# Side-chain substitutions in a minibinder against a Rothia SRPBCC protein

The target was an SRPBCC domain-containing protein from Rothia.

Target sequence: MAEAPPFKIEEVPAELVFEIEHTFKASAEQLFRAFTGKDLLVQWFGPEGWSVPAESAEVDPRVGGVWKFTMVNDDDPSMTSPSNAVFATLEPNKLIEGIETMPAADGEEPGYLYMRIEFKEEGDKTHLKITQGPLPTEYHEPGAQGWTSSFNKLQALVSEI

Starting binder sequence: SEEEALEASGGLNQAFLALLNREFKEEENEDETEEERIERKRRRFRQYADQFRSFFAWLRRRR

Modelled complex:
């Protein structure tokens, strides 16, 4: 079950590393639960227009545990974006690292997409930083848009819990 | 496909879906039938999914 990633985010060329920061009116514990709890994650993950069916989600928050779910287009359910990832690092309320396996065409070896999520609680707010790579540089601005869209849902969710 | 879902890897990555959403808005055509609109969106979906997959293939060859 547990597999070490083939490399670390620090080994990715800087121009292929995406970063985004966001400040939430929430505790680090609330945010950490929202990323690591299946029942919460399915409620917020994905930009506007995309949703996670509860039956698609399998989230086992331990090193080597699965971090799997599928975003489905709200208008056309045949369009899907599955996550096939594992947790690489978990420090409660402080750090999540995950590695997503990217299937290869033609039977080639899979690719890997790293994600790091850092939580820093300050007073009644929490600063969140996501680092992802490798991503094509042209994806960085759309990535910020997508994550911001998802973060609006996340803020609404954690305000209710 | 007729019996297959269209899949794009990279579900932790929000950029791909944001790009698709933007493309879907920008390419609106009032003369399209509903079926033509659905097929155009599916074609764009496949295009971006293939591009992202090709990016990882390119990275593997450079390592």

All structures and binding effects described here were computed, and none was measured.

1. The binder bearing Q14M and R22E was predicted to engage the target about as tightly as the starting design. In the binder's loop, Met14 gave up the glutamine's hydrogen bond to target Ser150 but added packing against target Phe45 and Gly46. In the first helix, Glu22 lost the arginine's salt bridge to target Glu141. Gains and losses may have cancelled, and the starting design remained the current lead.

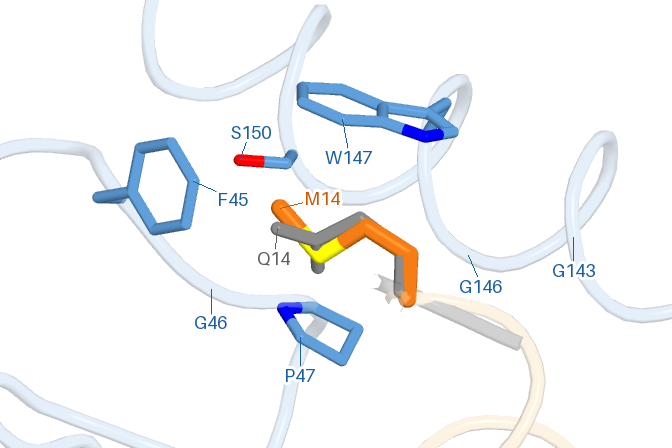
Q14M near target Phe45, Gly46, Trp147 and Ser150, with the old side chain gray, the new one orange and target residues blue. The close-ups each come from a single predicted structure, whose polar contacts are dashed; the description keeps to bonds found in a majority of the models.

2. For A8T with L20D, predicted affinity declined from the current lead. Thr8 kept the binder strand's backbone hydrogen bonds to target Thr80 and Ser81. In the first helix, Leu20 had rested against target Trp50, whereas Asp20 only grazed target Met79. Placing a charge beside these nonpolar side chains was the likelier cost, and neither substitution was kept.

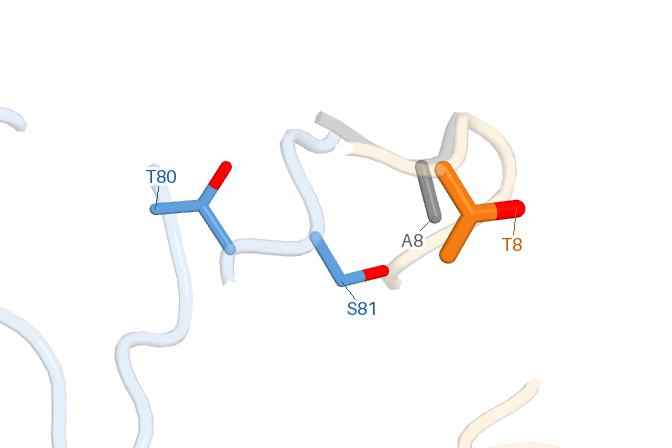
A8T beside target Thr80 and Ser81.

3. L19Q and R42T in the binder greatly weakened modelled binding. Gln19 retained the leucine's contact with target Pro142 but lost Tyr139. In the second helix, Arg42 had formed a salt bridge with target Asp76 and a hydrogen bond with Ser78, and the short, neutral threonine made neither. Either loss could have mattered, and the pair was discarded.

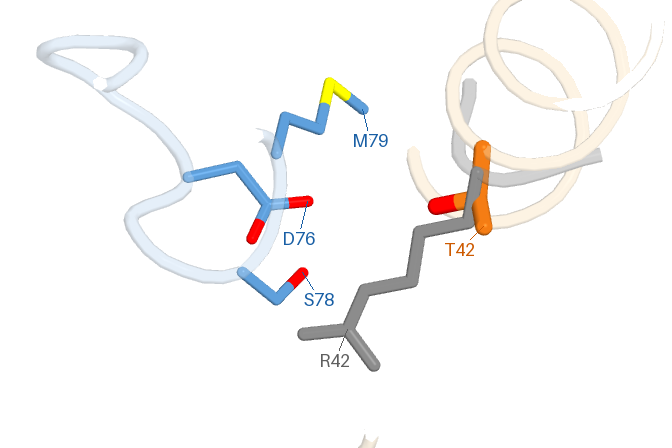
R42T with target Asp76, Ser78 and Met79.

4. When L12M and L19P were made, predicted recognition of the target deteriorated sharply. Binder Leu12 had occupied a pocket lined by target Trp67, Phe69, Ala85, Glu100 and Met115, while Leu19 lay against target Tyr139 and Pro142. The variant could not be placed reliably, so its contacts were unknown. Proline lacks a backbone amide hydrogen and may have disrupted the first helix. The current lead stood.

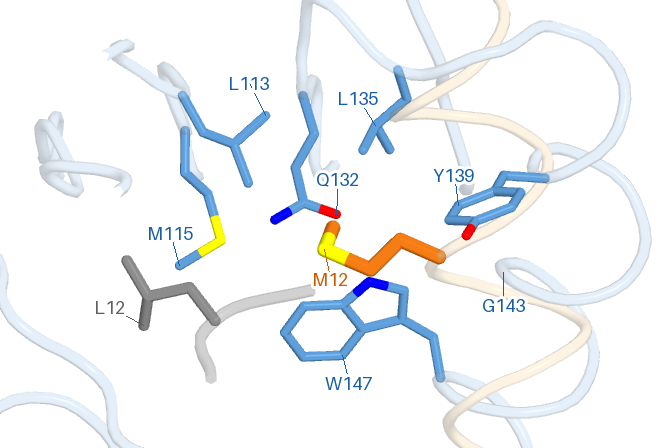
L12M, with the variant superimposed on the earlier design's pose, near target Met115, Gln132, Leu135 and Trp147.

5. The pairing of F45N and F55M was computed to be highly unfavorable and was dropped. Both substitutions removed aromatic rings from the binder's second helix. Phe45 had covered target Trp50 and Met79, but Asn45 found no lasting partner. Phe55 had spanned target Leu16, Pro134, Leu135 and Pro136, of which Met55 kept only Pro136. Poorer coverage of these nonpolar patches probably explained the decline.

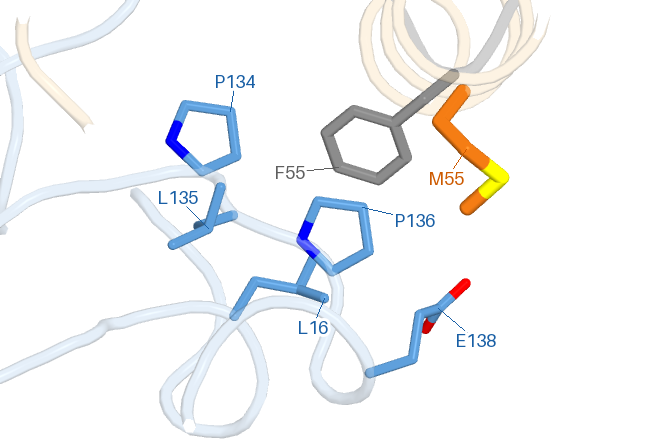
F55M beside target Leu16, Pro134, Leu135 and Pro136.

6. The binder bearing G11N and L59I was expected to hold the target far less tightly than the current lead. In the loop, Gly11 had made backbone hydrogen bonds to target Pro82 and Glu100. Asn11 merely leaned against Glu100, and neighboring binder Leu12 lost part of its pocket contact, suggesting that the loop needed glycine's small size or flexibility. In the second helix, Ile59 lost the leucine's contact with target Pro134. Neither substitution was retained.

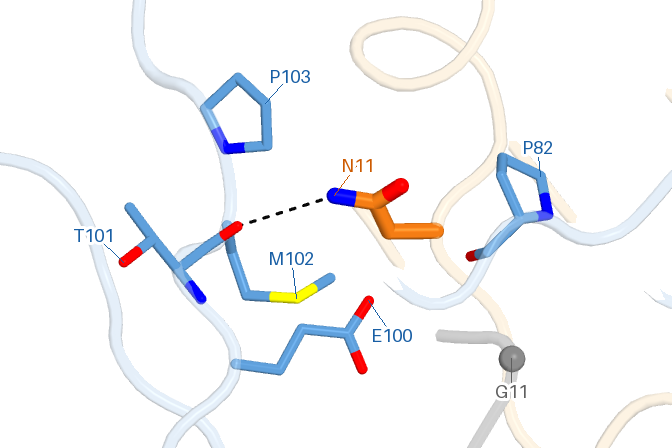
G11N, with the old binder superimposed on the new pose, near target Pro82, Glu100 and Met102.

7. For N13Y with F45N, computed affinity fell steeply, leaving the current lead in place. Loop residue Asn13 had sat against target Leu135, whereas the bulkier tyrosine only brushed target Met71, Ser81 and Trp147. Binder Gly11 also lost its backbone bond to target Pro82, hinting at a displaced loop. Asn45 again failed to replace the phenylalanine's packing, so the tyrosine's share was uncertain.

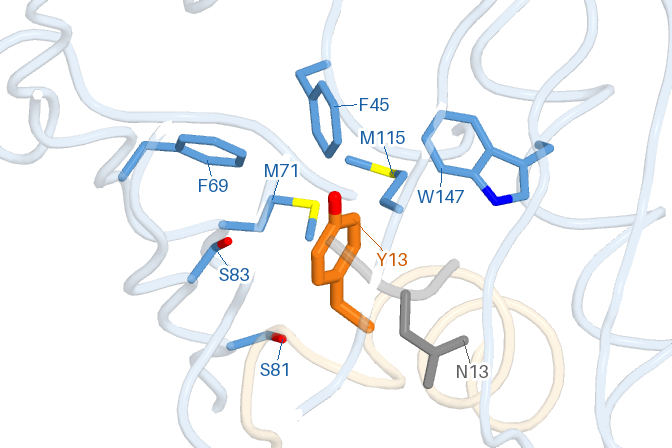
N13Y among target Phe69, Met71, Ser81 and Trp147.

8. L12V and R53K in the binder weakened predicted binding and were set aside. Val12 touched target Phe45 and kept a backbone hydrogen bond to Gln132, but lost the leucine's pocket contacts. In the second helix, Arg53 had only skimmed target Pro103 and Ala105, and Lys53 made no persistent contact. The likelier cause was therefore valine, which appeared too short to fill the pocket.

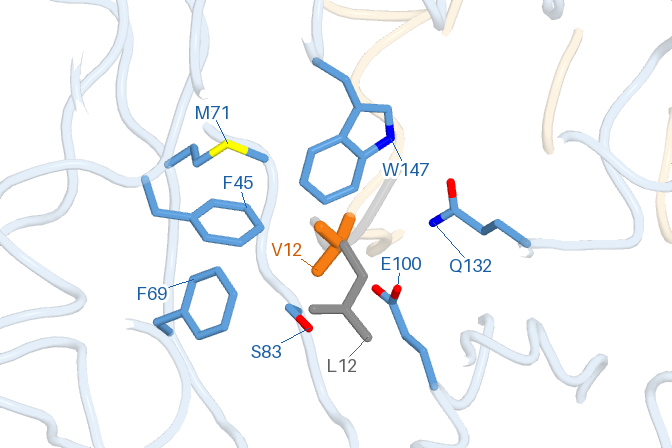
L12V with target Phe45, Phe69, Glu100 and Gln132.

9. Once R22L and F55M were made, modelled recognition of the target deteriorated. Binder Leu22 could not form the arginine's salt bridge to target Glu141, and Met55 again retained only target Pro136 from the phenylalanine's patch. Design 1 had lost the same salt bridge without a net penalty, which pointed tentatively to position 55. The current lead was unchanged.

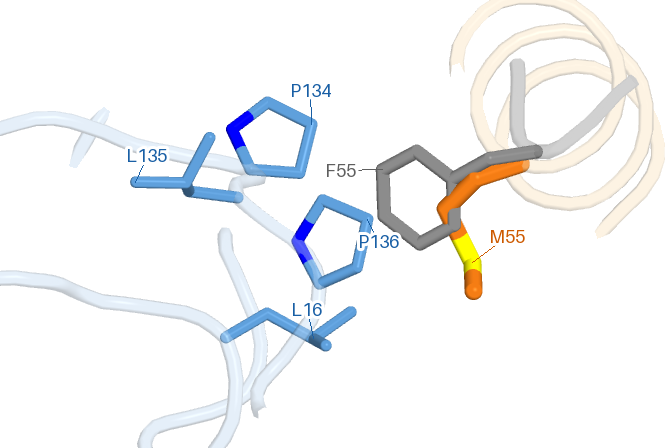
F55M against target Leu16 and the Pro134 to Pro136 segment.

10. Together, A8Q and F55I were predicted to be strongly unfavorable. Gln8 lost the binder strand's backbone hydrogen bonds to target Thr80 and Ser81. Binder Ile55 reached target Leu16 and Pro136 but not Pro134 or Leu135, so a branched aliphatic group seemed an incomplete replacement for the flat ring. Both changes may have contributed, and neither was carried forward.

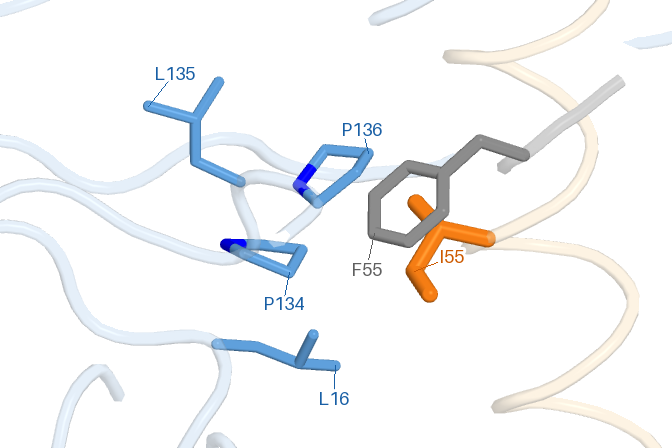
F55I near target Leu16, Pro134, Leu135 and Pro136.

11. The binder bearing A8L and L12M was predicted to engage the target more tightly than the current lead, and replaced it. Leu8 preserved the strand's backbone bonds to target Thr80 and Ser81. Met12 stayed against target Trp67, Phe69, Glu100 and Met115, exchanging Ala85 for Ser83 and losing the backbone bond to Glu100. Its long, flexible side chain plausibly suited the pocket, although neither substitution was tested alone. Elsewhere, binder Phe16 and Gln51 took over from Phe52 in contacting target Tyr139. The result also implicated proline as the problem in design 4.

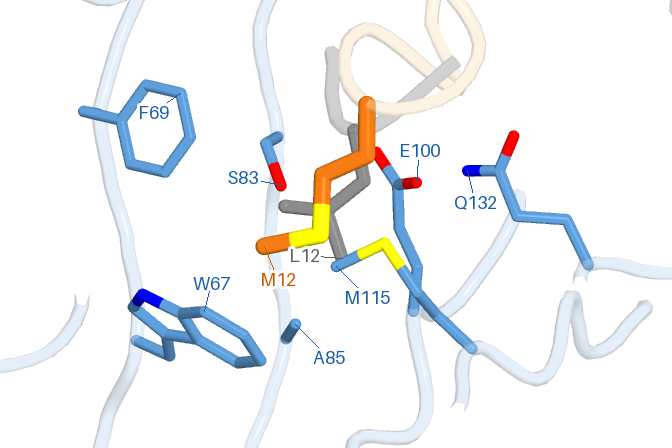
L12M among target Trp67, Phe69, Ser83, Ala85, Glu100 and Met115.

12. For E4D with A15K, predicted affinity dropped far below that of the current lead, and both were discarded. Binder position 4 made only glancing contact with target Ser78 before and after. In the first helix, Ala15 had fitted against target Tyr139 and Pro142, while Lys15 lost Pro142 and extended to target Leu135 and Gly143. Adjacent binder Gln14 lost contact with target Gly146, suggesting that the long, charged lysine had disturbed a close fit.

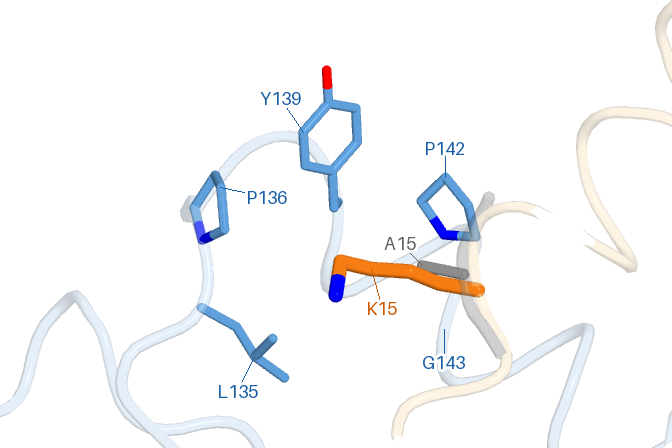
A15K with target Leu135, Tyr139, Pro142 and Gly143.

13. F16S and R60H in the binder weakened computed binding. In the first helix, Ser16 replaced aromatic packing against target Tyr139 with a hydrogen bond. Near the end of the second helix, His60 touched target Glu109 but lost the arginine's salt bridge to Glu108 and hydrogen bond to the Glu109 backbone. The new contacts apparently did not repay these losses, and the pair was not kept.

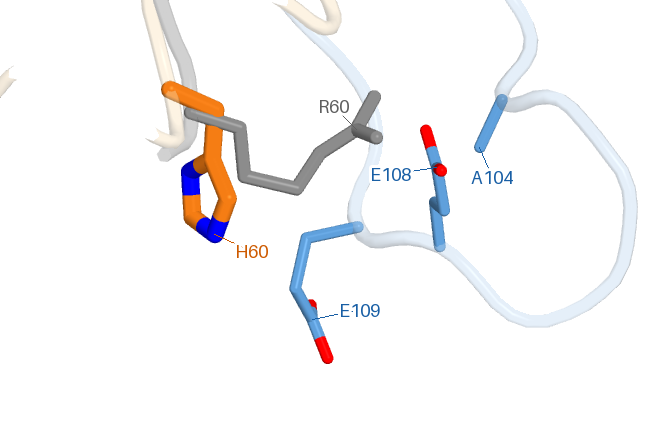
R60H near target Ala104, Glu108 and Glu109.

14. When N21D and F55L were introduced, predicted recognition deteriorated severely, and the current lead stood. In the binder's first helix, Asn21 had hydrogen-bonded to target Trp50 and the backbone of Glu48. Asp21 held neither bond, perhaps because it lacked the amide donor and was too short to find another partner. Binder Leu55 kept only target Pro136, and nearby Phe52 came away from target Leu135 and Pro136, so both helices lost contact.

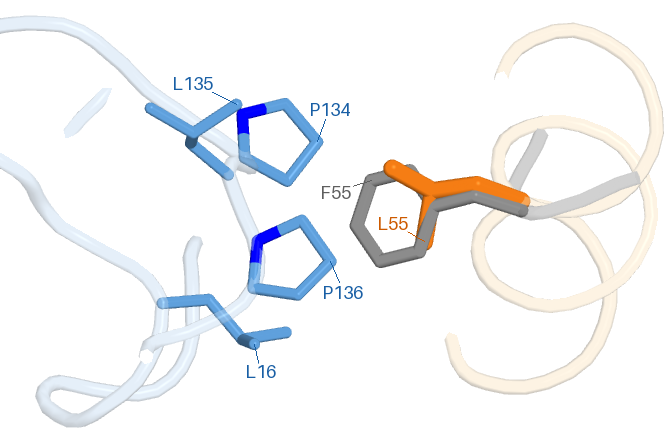
F55L beside target Leu16, Pro134, Leu135 and Pro136.

15. The combination of A15E and N21Q was modelled as highly unfavorable and was rejected. No dependable bound arrangement emerged, so contacts could not explain the result. As with lysine, a large charged residue at binder position 15 may have fitted poorly against target Tyr139 and Pro142. Whether Gln21 could replace the asparagine's hydrogen bonds remained unknown.

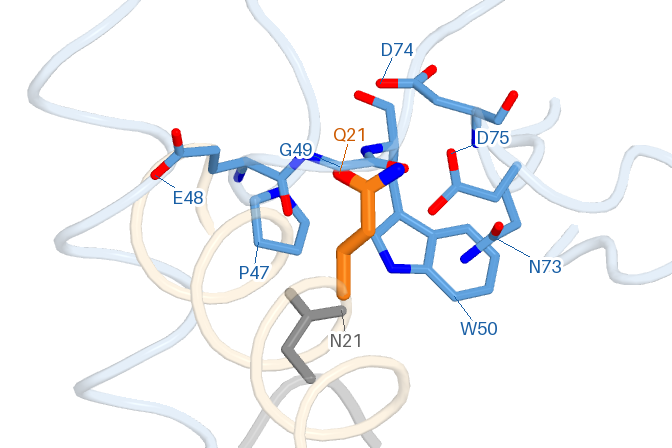
N21Q, with the variant superimposed on the earlier design's pose, near target Glu48, Trp50 and Asn73.

16. The binder bearing M12V and Q14M was expected to engage the target less tightly than the current lead. Val12 lost the methionine's pocket packing and its backbone bond to target Gln132. Met14 spread onto target Gly46, Pro47 and Met71 but gave up the hydrogen bond to Ser150. Because Q14M had been tolerated in design 1 and valine had accompanied a decline in design 8, an underfilled pocket was the likelier cause. Neither substitution was adopted.

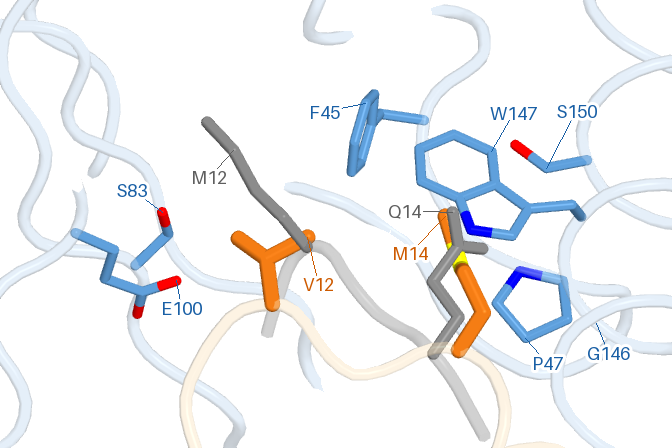
Q14M and M12V with target Phe45, Pro47, Ser83, Glu100, Trp147 and Ser150.

17. For A18Y with N21E, predicted affinity improved over the current lead, and both were kept. In the binder's first helix, Ala18 had touched only target Gln145, whereas the tyrosine also covered Pro142 and Gly146. Glu21 lost the asparagine's bond to the target Glu48 backbone, but lay against Trp50 and hydrogen-bonded to both Trp50 and Asn73. Its greater reach than aspartate may have helped, despite the nearby negative charge of target Asp75, which gained a salt bridge to binder Lys41. The contributions of the two substitutions could not be separated.

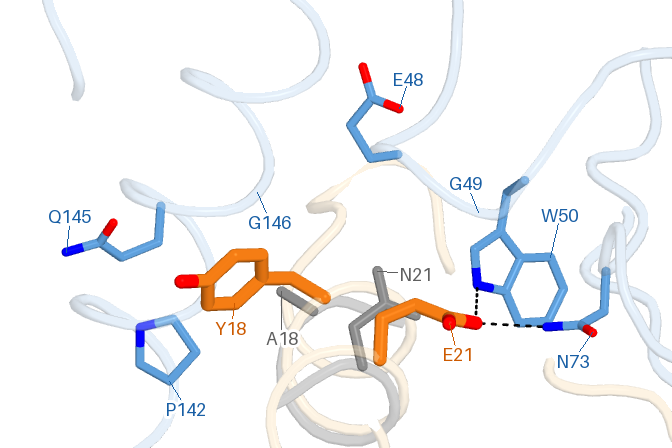
N21E and A18Y with target Trp50, Asn73, Pro142, Gln145 and Gly146.

Design 17 was the best overall. It carried A8L, L12M, A18Y and N21E, had a confidently modelled interface, and was predicted to bind far better than the starting design.

Final binder sequence: SEEEALELSGGMNQAFLYLLEREFKEEENEDETEEERIERKRRRFRQYADQFRSFFAWLRRRR

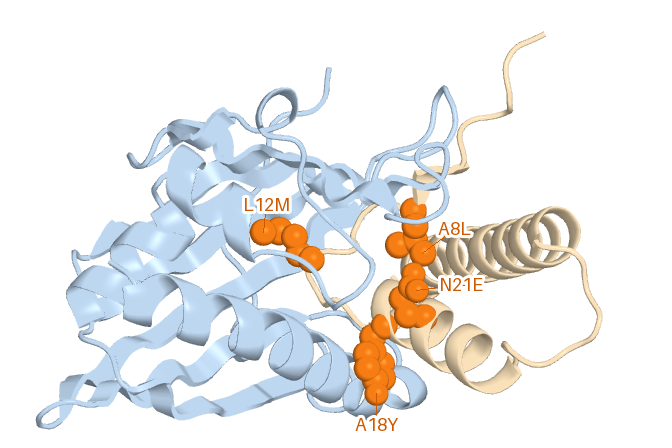
The whole final complex, with the target pale blue, the binder pale orange and side chains that differ from the start as orange spheres.

The predictions favored a binder whose strand, at positions 6 to 8, paired with the backbone of target Ser78 and Thr80. Alanine, threonine and leucine at position 8 preserved that pairing. In the following loop, they favored glycine at 11, asparagine at 13 and a long nonpolar side chain at 12, methionine or leucine, to fill the pocket around target Trp67, Phe69 and Met115. In the first helix, the preferred designs had a small alanine at 15, nonpolar residues at 16, 17, 19 and 20, and Tyr18 together with a hydrogen-bonding Glu21. In the second helix, Phe45 covered target Trp50 and Met79, while binder Phe52, Phe55 and Phe56 covered the surface around target Met102 and Pro134 to Pro136. Binder Arg42 and Arg60 flanked these rings, pairing with target Asp76 and Glu108.

Because the substitutions came in pairs, the preference at any single position remained an inference. Within that limit, the predictions argued against valine at binder position 12, large charged residues at 15, proline within the first helix, polar replacements for the nonpolar contacts and loss of the flanking arginines. Most consistently they favored keeping the ring of Phe55, since every design with methionine, isoleucine or leucine there was predicted to bind less well.